User: The target is a BTB domain-containing protein from Coprinopsis: MLQVPPSKEMQLYVRDHDYHWYFLTFIVESHLFCVPKYRFVEDSDVFCERYQITDGDDEHDVQSRIPLDVGLVDFRNFLKAFYPRQRTGTLELSDAEWISVLKLSTEWFFNDLRMEAIIQLTDADIGIIER

The starting antibody Fv, numbered sequentially along each chain, is: VH: QVQLVQSGAEVKKPGSSVKVSCKASGYIFSIYFLHWVRQAPGQGLEWIGYILPKIGLIEYNQNFKDKATITADESTNTAYMELSSLRSEDTAFYFCARIRTSSTYWGQGTTVTVSS VL: DIQLTQSPSSLSASVGDRVTMSCKSSQSIYYSFRGQYALAWYQQKPGKAPKLLIYWNSNLASGVPSRFSGSGSGTDFTLTISSLQPEDIATYYCHQYYDGHTFGGGTKLEIK

Folding the sequences together gives this model.
């Protein structure tokens, strides 16, 4: 049985609630960062209010560029924790990287990430020298 | 080796203020939390707050938010805690400490006595 | 605000006894990233700074005798001294570092 084509009044596709991502574009020290929107909306009402970010369905508005008055290295390090690229094992950031995370999570009221950064900076790893 | 050396004992009148210093050596002062903890006579330990000097980030125990002011001077590797509007119940032994999960270093403590 | 309640406030025991003391947290201090509780135990002798005994609930700090152990789950935690020694006369404090910092009220340990 072949698939039936959709009518003009029907939509065959449903966007997945959790896995149809929308993006934000930030400007930090002449660098463009295009990153998923969802954690910014979920994790800080203060950040979203400050930069006029809504949880609405604004598809791929990468041309709307939001300037952030923060250090490039700080923002890059923040994103390492906020959207980690590590595929296996635990997230391992240096003390300097966690300090950047703490700085920006405090400034922007990402309270859960702030608490994690404080614990990471208090922790002394047993048997791991790099941290 | 890590050392925390605190300023000497203070005797103060109610309503005045006091500033206790804590000079750090033997580690990179700016990148570790430095804590303040008090202990009233015959009582337990009370956490006052901490500072992360590099970014000037400070967190206080809510009970001390209007009482204590924590600062740091990176050029001298020295942290400070100022107590304002002193009352007799502020009479205590005050420690600075570098607290990490598996490793702690404490100052020798500073007695602050508030009496008329 | 996370509160820690220690019990008993004081206790007496004989050399060689097994001693236990309790610390109860007002809310969870489970740090899921490590799968461990953000709880430490300190020993303080009169006129001295506190000394770290246990961190992450069950880990012995460097140089601490193996007769000390920490255990517990949920919000209920226990410090155990398997065979009490004369030098163990002290006040013992639990400490949470999950969210802010809190010390328990302490348990004063005396030798009969």
């Amino acid at each position: 049985m072949l698939q039936v084509p959709p009518s003009k009044e029907m939509q065959l596709y449903v966007r997945d609630h959790d896995y149809h991502w929308y993006f934000l574009t930030f400007i930090v020290e002449s660098h463009l960062f295009c990153v998923p929107k969802y954690r910014f909306v979920e994790d800080s009402d203060v950040f979203c209010e400050r930069y006029q970010i809504t949880d609405g369905d604004d598809e791929h508005d990468v041309q709307s560029r939001i300037p952030l008055d923060v250090g490039l290295v700080d923002f890059r390090n923040f994103l390492k924790a906020f959207y980690p690229r590590q595929r296996t094992g635990t997230l391992e950031l240096s003390d300097a990287e966690w300090i950047s995370v703490l700085k920006l999570s405090t400034e922007w009221f990402f309270n859960d990430l702030r608490m994690e950064a404080i614990i990471q900076l208090t922790d002394a790893d047993i048997g791991i020298i790099e941290r | 080796q890590v050392q925390l050396v605190q300023s000497g004992a203070e005797v103060k009148k109610p309503g005045s203020s006091v500033k206790v210093s804590c000079k750090a050596s033997g580690y990179i002062f700016s990148i570790y939390f430095l804590h303040w903890v008090r202990q009233a006579p015959g009582q337990g330990l009370e956490w006052i707050g901490y500072i992360l000097p590099k970014i000037g980030l400070i967190e206080y125990n809510q009970n001390f938010k209007d009482k204590a002011t924590i600062t740091a001077d990176e050029s001298t590797n020295t942290a400070y805690m100022e107590l304002s509007s002193l009352r007799s119940e502020d009479t205590a032994f005050y420690f600075c400490a570098r607290i990490r999960t598996s490793s702690t270093y404490w100052g020798q403590g500073t007695t602050v006595t508030v009496s008329s | 605000d996370i509160q820690l309640t220690q019990s008993p406030s004081s206790l007496s025991a004989s050399v060689g006894d097994r001693v236990t003391m309790s610390c109860k947290s007002s809310q969870s201090i489970y740090y899921s990233f490590r799968g461990q509780y953000a709880l430490a135990w300190y020993q303080q002798k009169p006129g001295k700074a506190p000394k770290l005994l246990i961190y992450w609930n069950s880990n012995l700090a460097s140089g601490v005798p193996s007769r000390f152990s920490g255990s517990g789950s949920g919000t209920d935690f226990t410090l155990t001294i398997s065979s009490l020694q004369p030098e163990d006369i002290a006040t013992y404090y639990c400490h949470q570092y999950y969210d802010g910092h809190t010390f328990g009220g302490g348990t004063k340990l005396e030798i009969k």

Expert: All structures here, and all calls on whether binding rises, falls or holds, are computed rather than measured.

User: Heavy F33->R: keep or toss, binding-wise?

Expert: Either, since predicted binding is about the same, so the starting design remains the running best. Heavy F33, in CDR-H1, rests against the target's L102, I118 and L121. Arginine suits that greasy patch poorly and instead hydrogen-bonds to the backbone of target D55. The whole pose differs, so the tie doesn't show that the ring is dispensable at the original site.

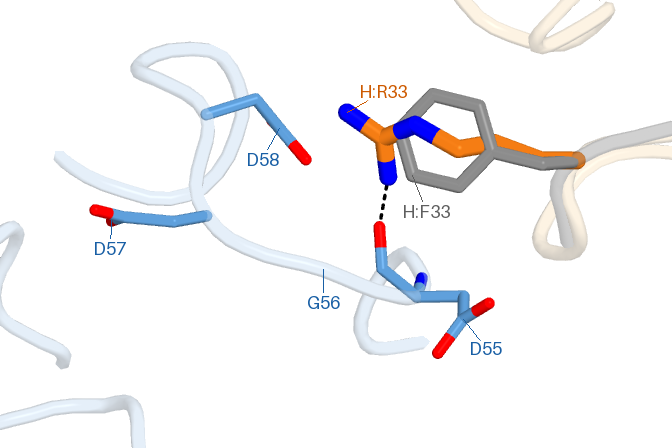
Heavy F33->R near target D55 to D58, with the old binder laid onto the new pose, the old side chain gray, the new one orange and target residues blue. Throughout, dashed lines are the polar contacts of just the one model drawn; the text follows the consensus of the predictions, so the two can differ.

User: Does binding survive light R34->N intact?

Expert: Yes, essentially intact in the prediction, and the running best stands. Light R34, in CDR-L1, forms a salt bridge with target D123, while the shorter, neutral asparagine makes no lasting contact. That bridge apparently adds little here.

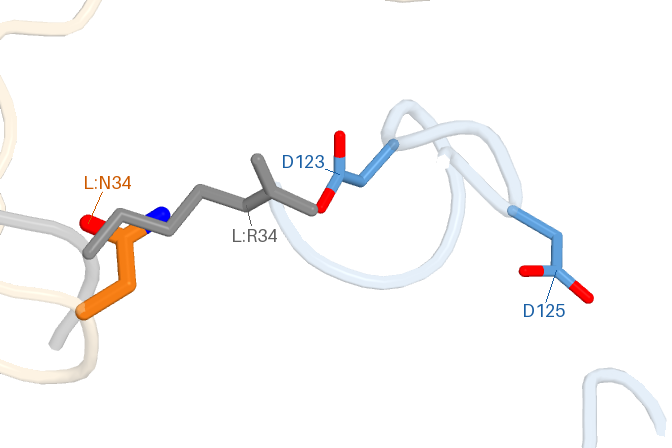
Light R34->N beside target D123 and D125.

User: Is binding lost with light Y31->L and light Y98->F together?

Expert: No, it's predicted to be preserved, though neither swap is carried forward. Light Y31, in CDR-L1, lies against target E116 and I119 and hydrogen-bonds to Q120; leucine contacts M115 and I119 instead. Light 98, in CDR-L3, keeps target M115 but loses I119. Nearby, light F33 picks up I119 and light D99 lets go of M115. The gains and losses may simply balance.

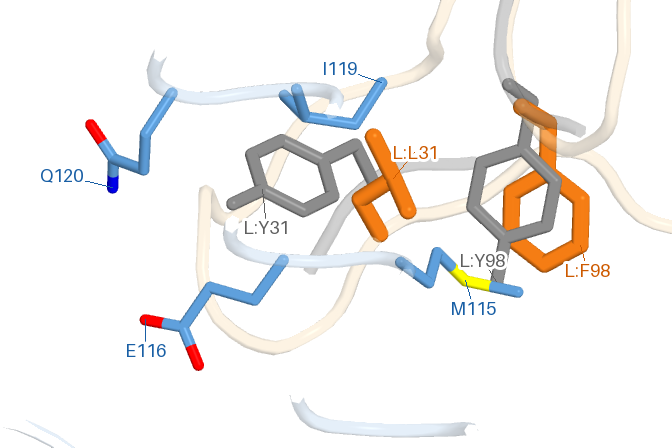
Light Y31->L and Y98->F with target M115, E116, I119 and Q120.

User: What's your verdict on heavy L52->F with light R34->K: a help, a hindrance, or neither?

Expert: A predicted help, and this variant becomes the running best. Heavy L52, in CDR-H2, only grazes target I99, L102 and L121, whereas the larger phenylalanine settles against I99 and L121. Light K34 retains the salt bridge to target D123, although heavy R100 loses its hydrogen bond to that residue's backbone. Fuller hydrophobic packing is plausible, but this variant cannot apportion credit between the swaps.

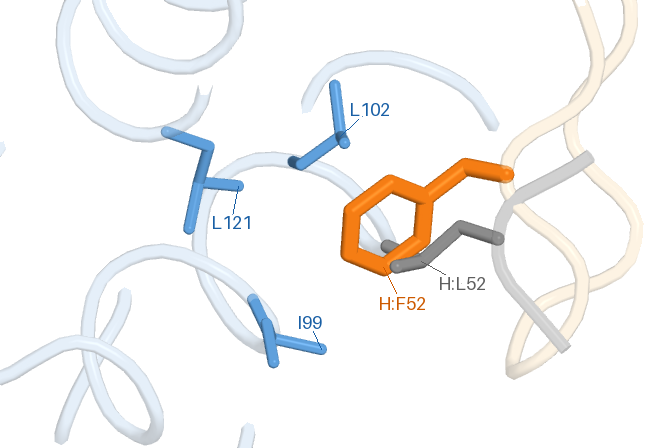
Heavy L52->F among target I99, L102 and L121.

User: So if I introduce heavy R100->G, does binding go down?

Expert: No, it's expected to hold steady, leaving the running best unchanged. Heavy R100, in CDR-H3, hydrogen-bonds to the backbone of target A124, while glycine merely brushes T122. A long, flexible side chain may gain little from a bond that water could also supply.

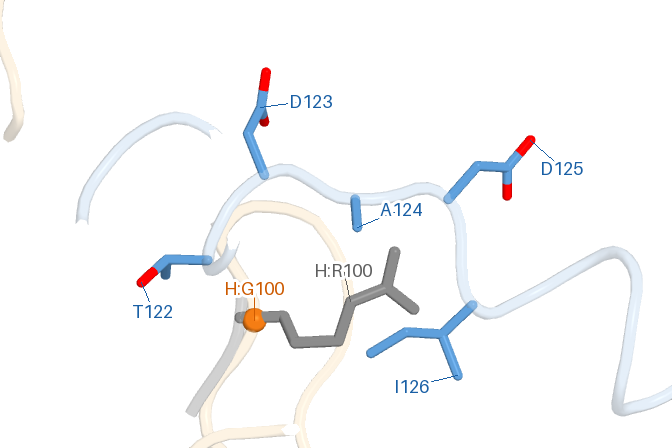
Heavy R100->G along target T122 to I126.

User: Keep or toss heavy I55->V?

Expert: Either; modelled binding is much the same, so the isoleucine stays. Both side chains sit against target L102 and K103 from CDR-H2, and with the smaller valine, heavy F52 also reaches L102. This spot seems able to spare one carbon.

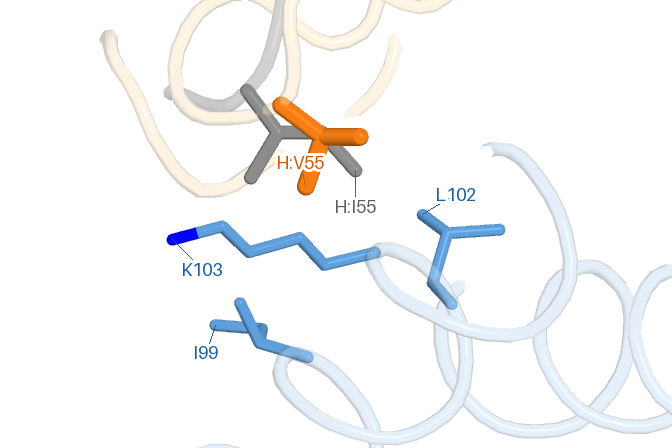
Heavy I55->V near target I99, L102 and K103.

User: Does binding survive the reversal, heavy F52->L?

Expert: Yes, it's predicted to stay about level, and the running best keeps F52. Firm contact with target I99 and L121 fades to a light touch on those two and L102, while heavy R98 gains a salt bridge to target E130. That might compensate, or light K34 may contribute to the earlier gain. Either way, the phenylalanine cannot claim that gain alone.

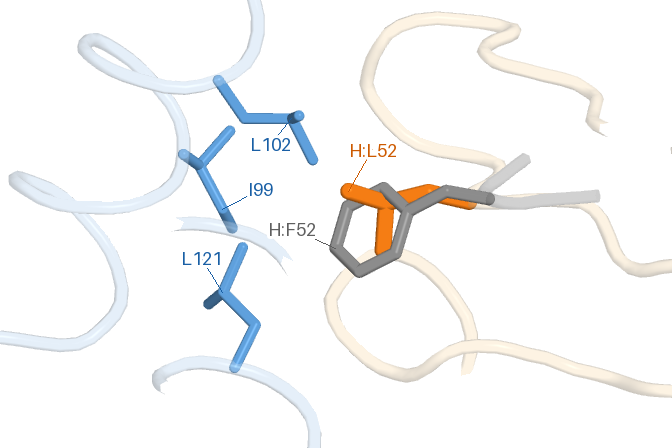
Heavy F52->L facing target I99, L102 and L121.

User: Is binding lost with heavy Y32->H?

Expert: No, the prediction has it preserved, and the tyrosine is retained. Heavy Y32, in CDR-H1, leans on target I126, while the smaller, more polar histidine only skims A124. Heavy R100 regains its bond to the target's D123 backbone, but light Y31 loses its bond to target Q120 and light D99 its contact with M115. These shifts have little net effect.

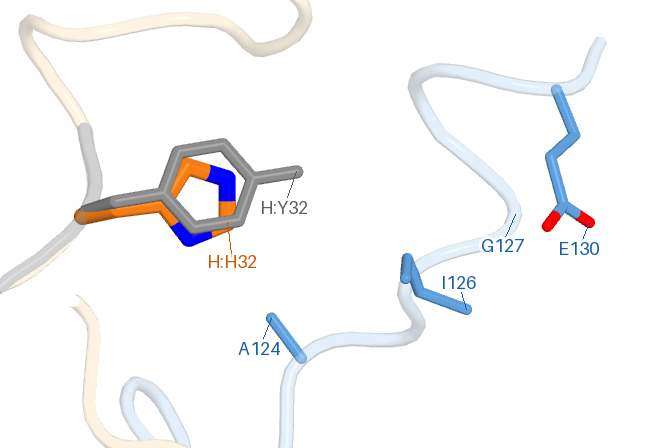
Heavy Y32->H near target A124, I126, G127 and E130.

User: Is light Y31->V a help, a hindrance, or neither?

Expert: A help, by prediction, making this the new running best. Valine keeps the contact with target I119 and gives up the hydrogen bond to Q120, while light F33 now lies against both. A compact side chain may let that neighboring ring approach the helix. Leucine also brings light F33 to I119 yet only ties, though it comes with a second swap and gains no contact with Q120.

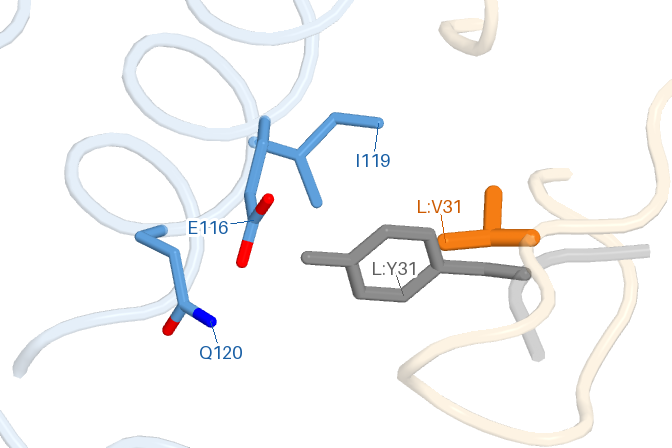
Light Y31->V against target E116, I119 and Q120.

User: If I introduce heavy R98->N, does binding go down?

Expert: No, computed binding goes up, and the swap joins the running best. Heavy R98, at the base of CDR-H3, forms a salt bridge with target E130; asparagine just brushes I126. The new contacts arise in CDR-H1: heavy Y27 meets target I126, and heavy Y32 nestles against D125 and hydrogen-bonds to its backbone. Removing the long arginine probably lets this target loop settle among the tyrosines, outweighing the lost bridge and light W56's reduced contact with target D123.

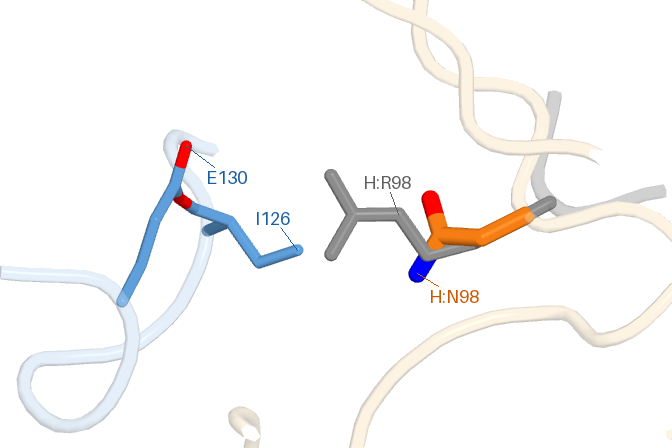
Heavy R98->N with target I126 and E130.

User: Heavy Y32->V plus heavy F52->I: keep or toss?

Expert: Toss; predicted binding worsens sharply, and the running best stands. Heavy Y32 now hydrogen-bonds to the backbone of target D125 and G127 and presses against D125 and I126. Valine, short and without a hydroxyl, only grazes L121, A124 and I126. Heavy I52 gives up target I99 and L121 for a faint touch on L102. Heavy Y27, I55 and R100 lose contacts too. Neither swap is isolated, and the earlier ties at these positions precede the tyrosine's closer hold on the loop.

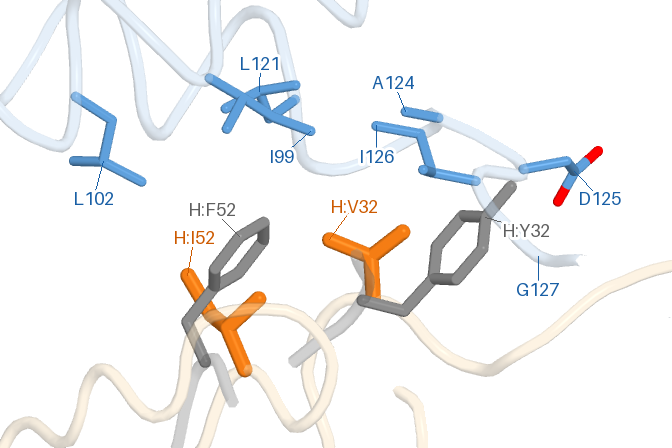
Heavy Y32->V and F52->I with target I99, L102, L121 and A124 to G127.

User: Does binding survive heavy G26->I with heavy F52->W intact?

Expert: No, it's predicted to weaken greatly, so both are dropped. Heavy G26, in CDR-H1, lightly touches target I129, and isoleucine makes no stable contact. Heavy W52 keeps target L121 but loses I99. Heavy F33 gains target T122, but heavy Y27 loses I126, heavy I31 loses I99, and heavy Y32 loses its bond to the D125 backbone. CDR-H1 may need glycine's flexibility, the tryptophan may be too bulky, or both.

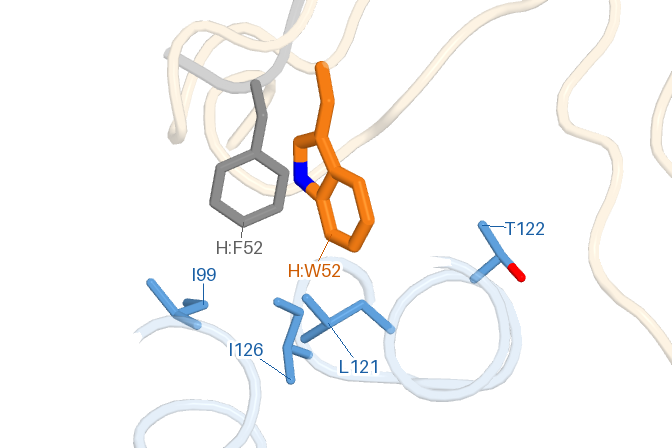
Heavy F52->W near target I99, L121, T122 and I126.

User: Is binding lost with heavy T101->R?

Expert: Yes, modelled binding declines steeply, and the threonine stays. Heavy T101, in CDR-H3, fits against target T122 and D123, with a backbone-to-backbone hydrogen bond to T122 and another hydrogen bond to D123. Arginine still touches both but makes neither bond, and forms no salt bridge with the aspartate. A close fit by a small polar residue seems to matter more than opposite charge.

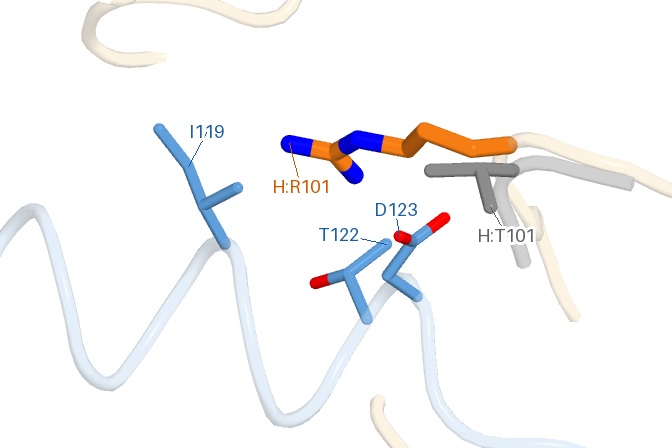
Heavy T101->R beside target I119, T122 and D123.

User: What about light W56->K: help, hindrance, or neither?

Expert: Neither, really, as predicted, so the running best keeps its tryptophan. Light W56, in CDR-L2, covers target I119 and hydrogen-bonds to D123, while lysine finds no steady partner. Light K34 gains a hydrogen bond to target Q120, and heavy T101 loses its packing against T122. The contacts don't readily explain why these losses cost so little.

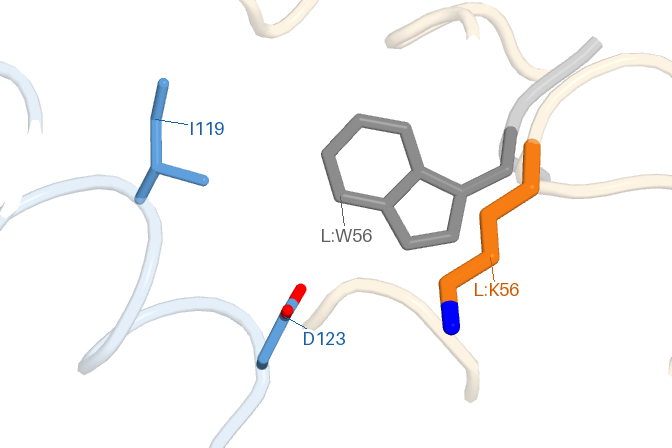
Light W56->K near target I119 and D123.

User: Which design comes out on top, and what does this target want?

Expert: The overall best carries heavy L52->F, heavy R98->N, light Y31->V and light R34->K. It is predicted to bind far better than the start, with a confidently modelled interface: VH: QVQLVQSGAEVKKPGSSVKVSCKASGYIFSIYFLHWVRQAPGQGLEWIGYIFPKIGLIEYNQNFKDKATITADESTNTAYMELSSLRSEDTAFYFCANIRTSSTYWGQGTTVTVSS VL: DIQLTQSPSSLSASVGDRVTMSCKSSQSIYVSFKGQYALAWYQQKPGKAPKLLIYWNSNLASGVPSRFSGSGSGTDFTLTISSLQPEDIATYYCHQYYDGHTFGGGTKLEIK

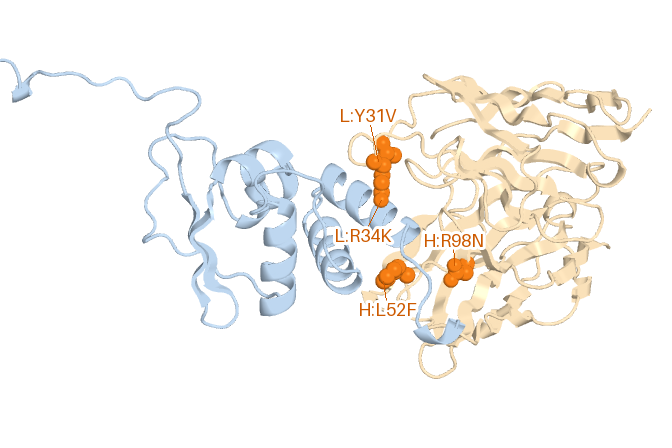
The final complex, with the target pale blue, the binder pale orange and the side chains that differ from the start as orange spheres.

The predictions favor hydrophobic cover for the target's helices. Heavy I31, F33, F52, I55 and L57 meet target I99, L102, K103, T106, I118 and L121, while a compact light V31, beside light F33 and Y98, covers M115, E116, I119 and Q120.

From target T122 through the following loop, they favor close-fitting hydrogen bonds and aromatic rings: threonine at heavy 101, tyrosines at heavy 27, 32 and 105 around target I126, and a short asparagine at heavy 98. Charge seems less decisive. Heavy E59 pairs with target R114 but goes untested, the light 34 bridge to target D123 appears dispensable, and the heavy 98 bridge is better given up. Heavy R100 and light W56 each tolerate a very different residue.

The predictions argue against arginine at heavy 101, and against pairing heavy Y32->V with F52->I or heavy G26->I with F52->W, both of which loosen CDR-H1's hold on the target loop.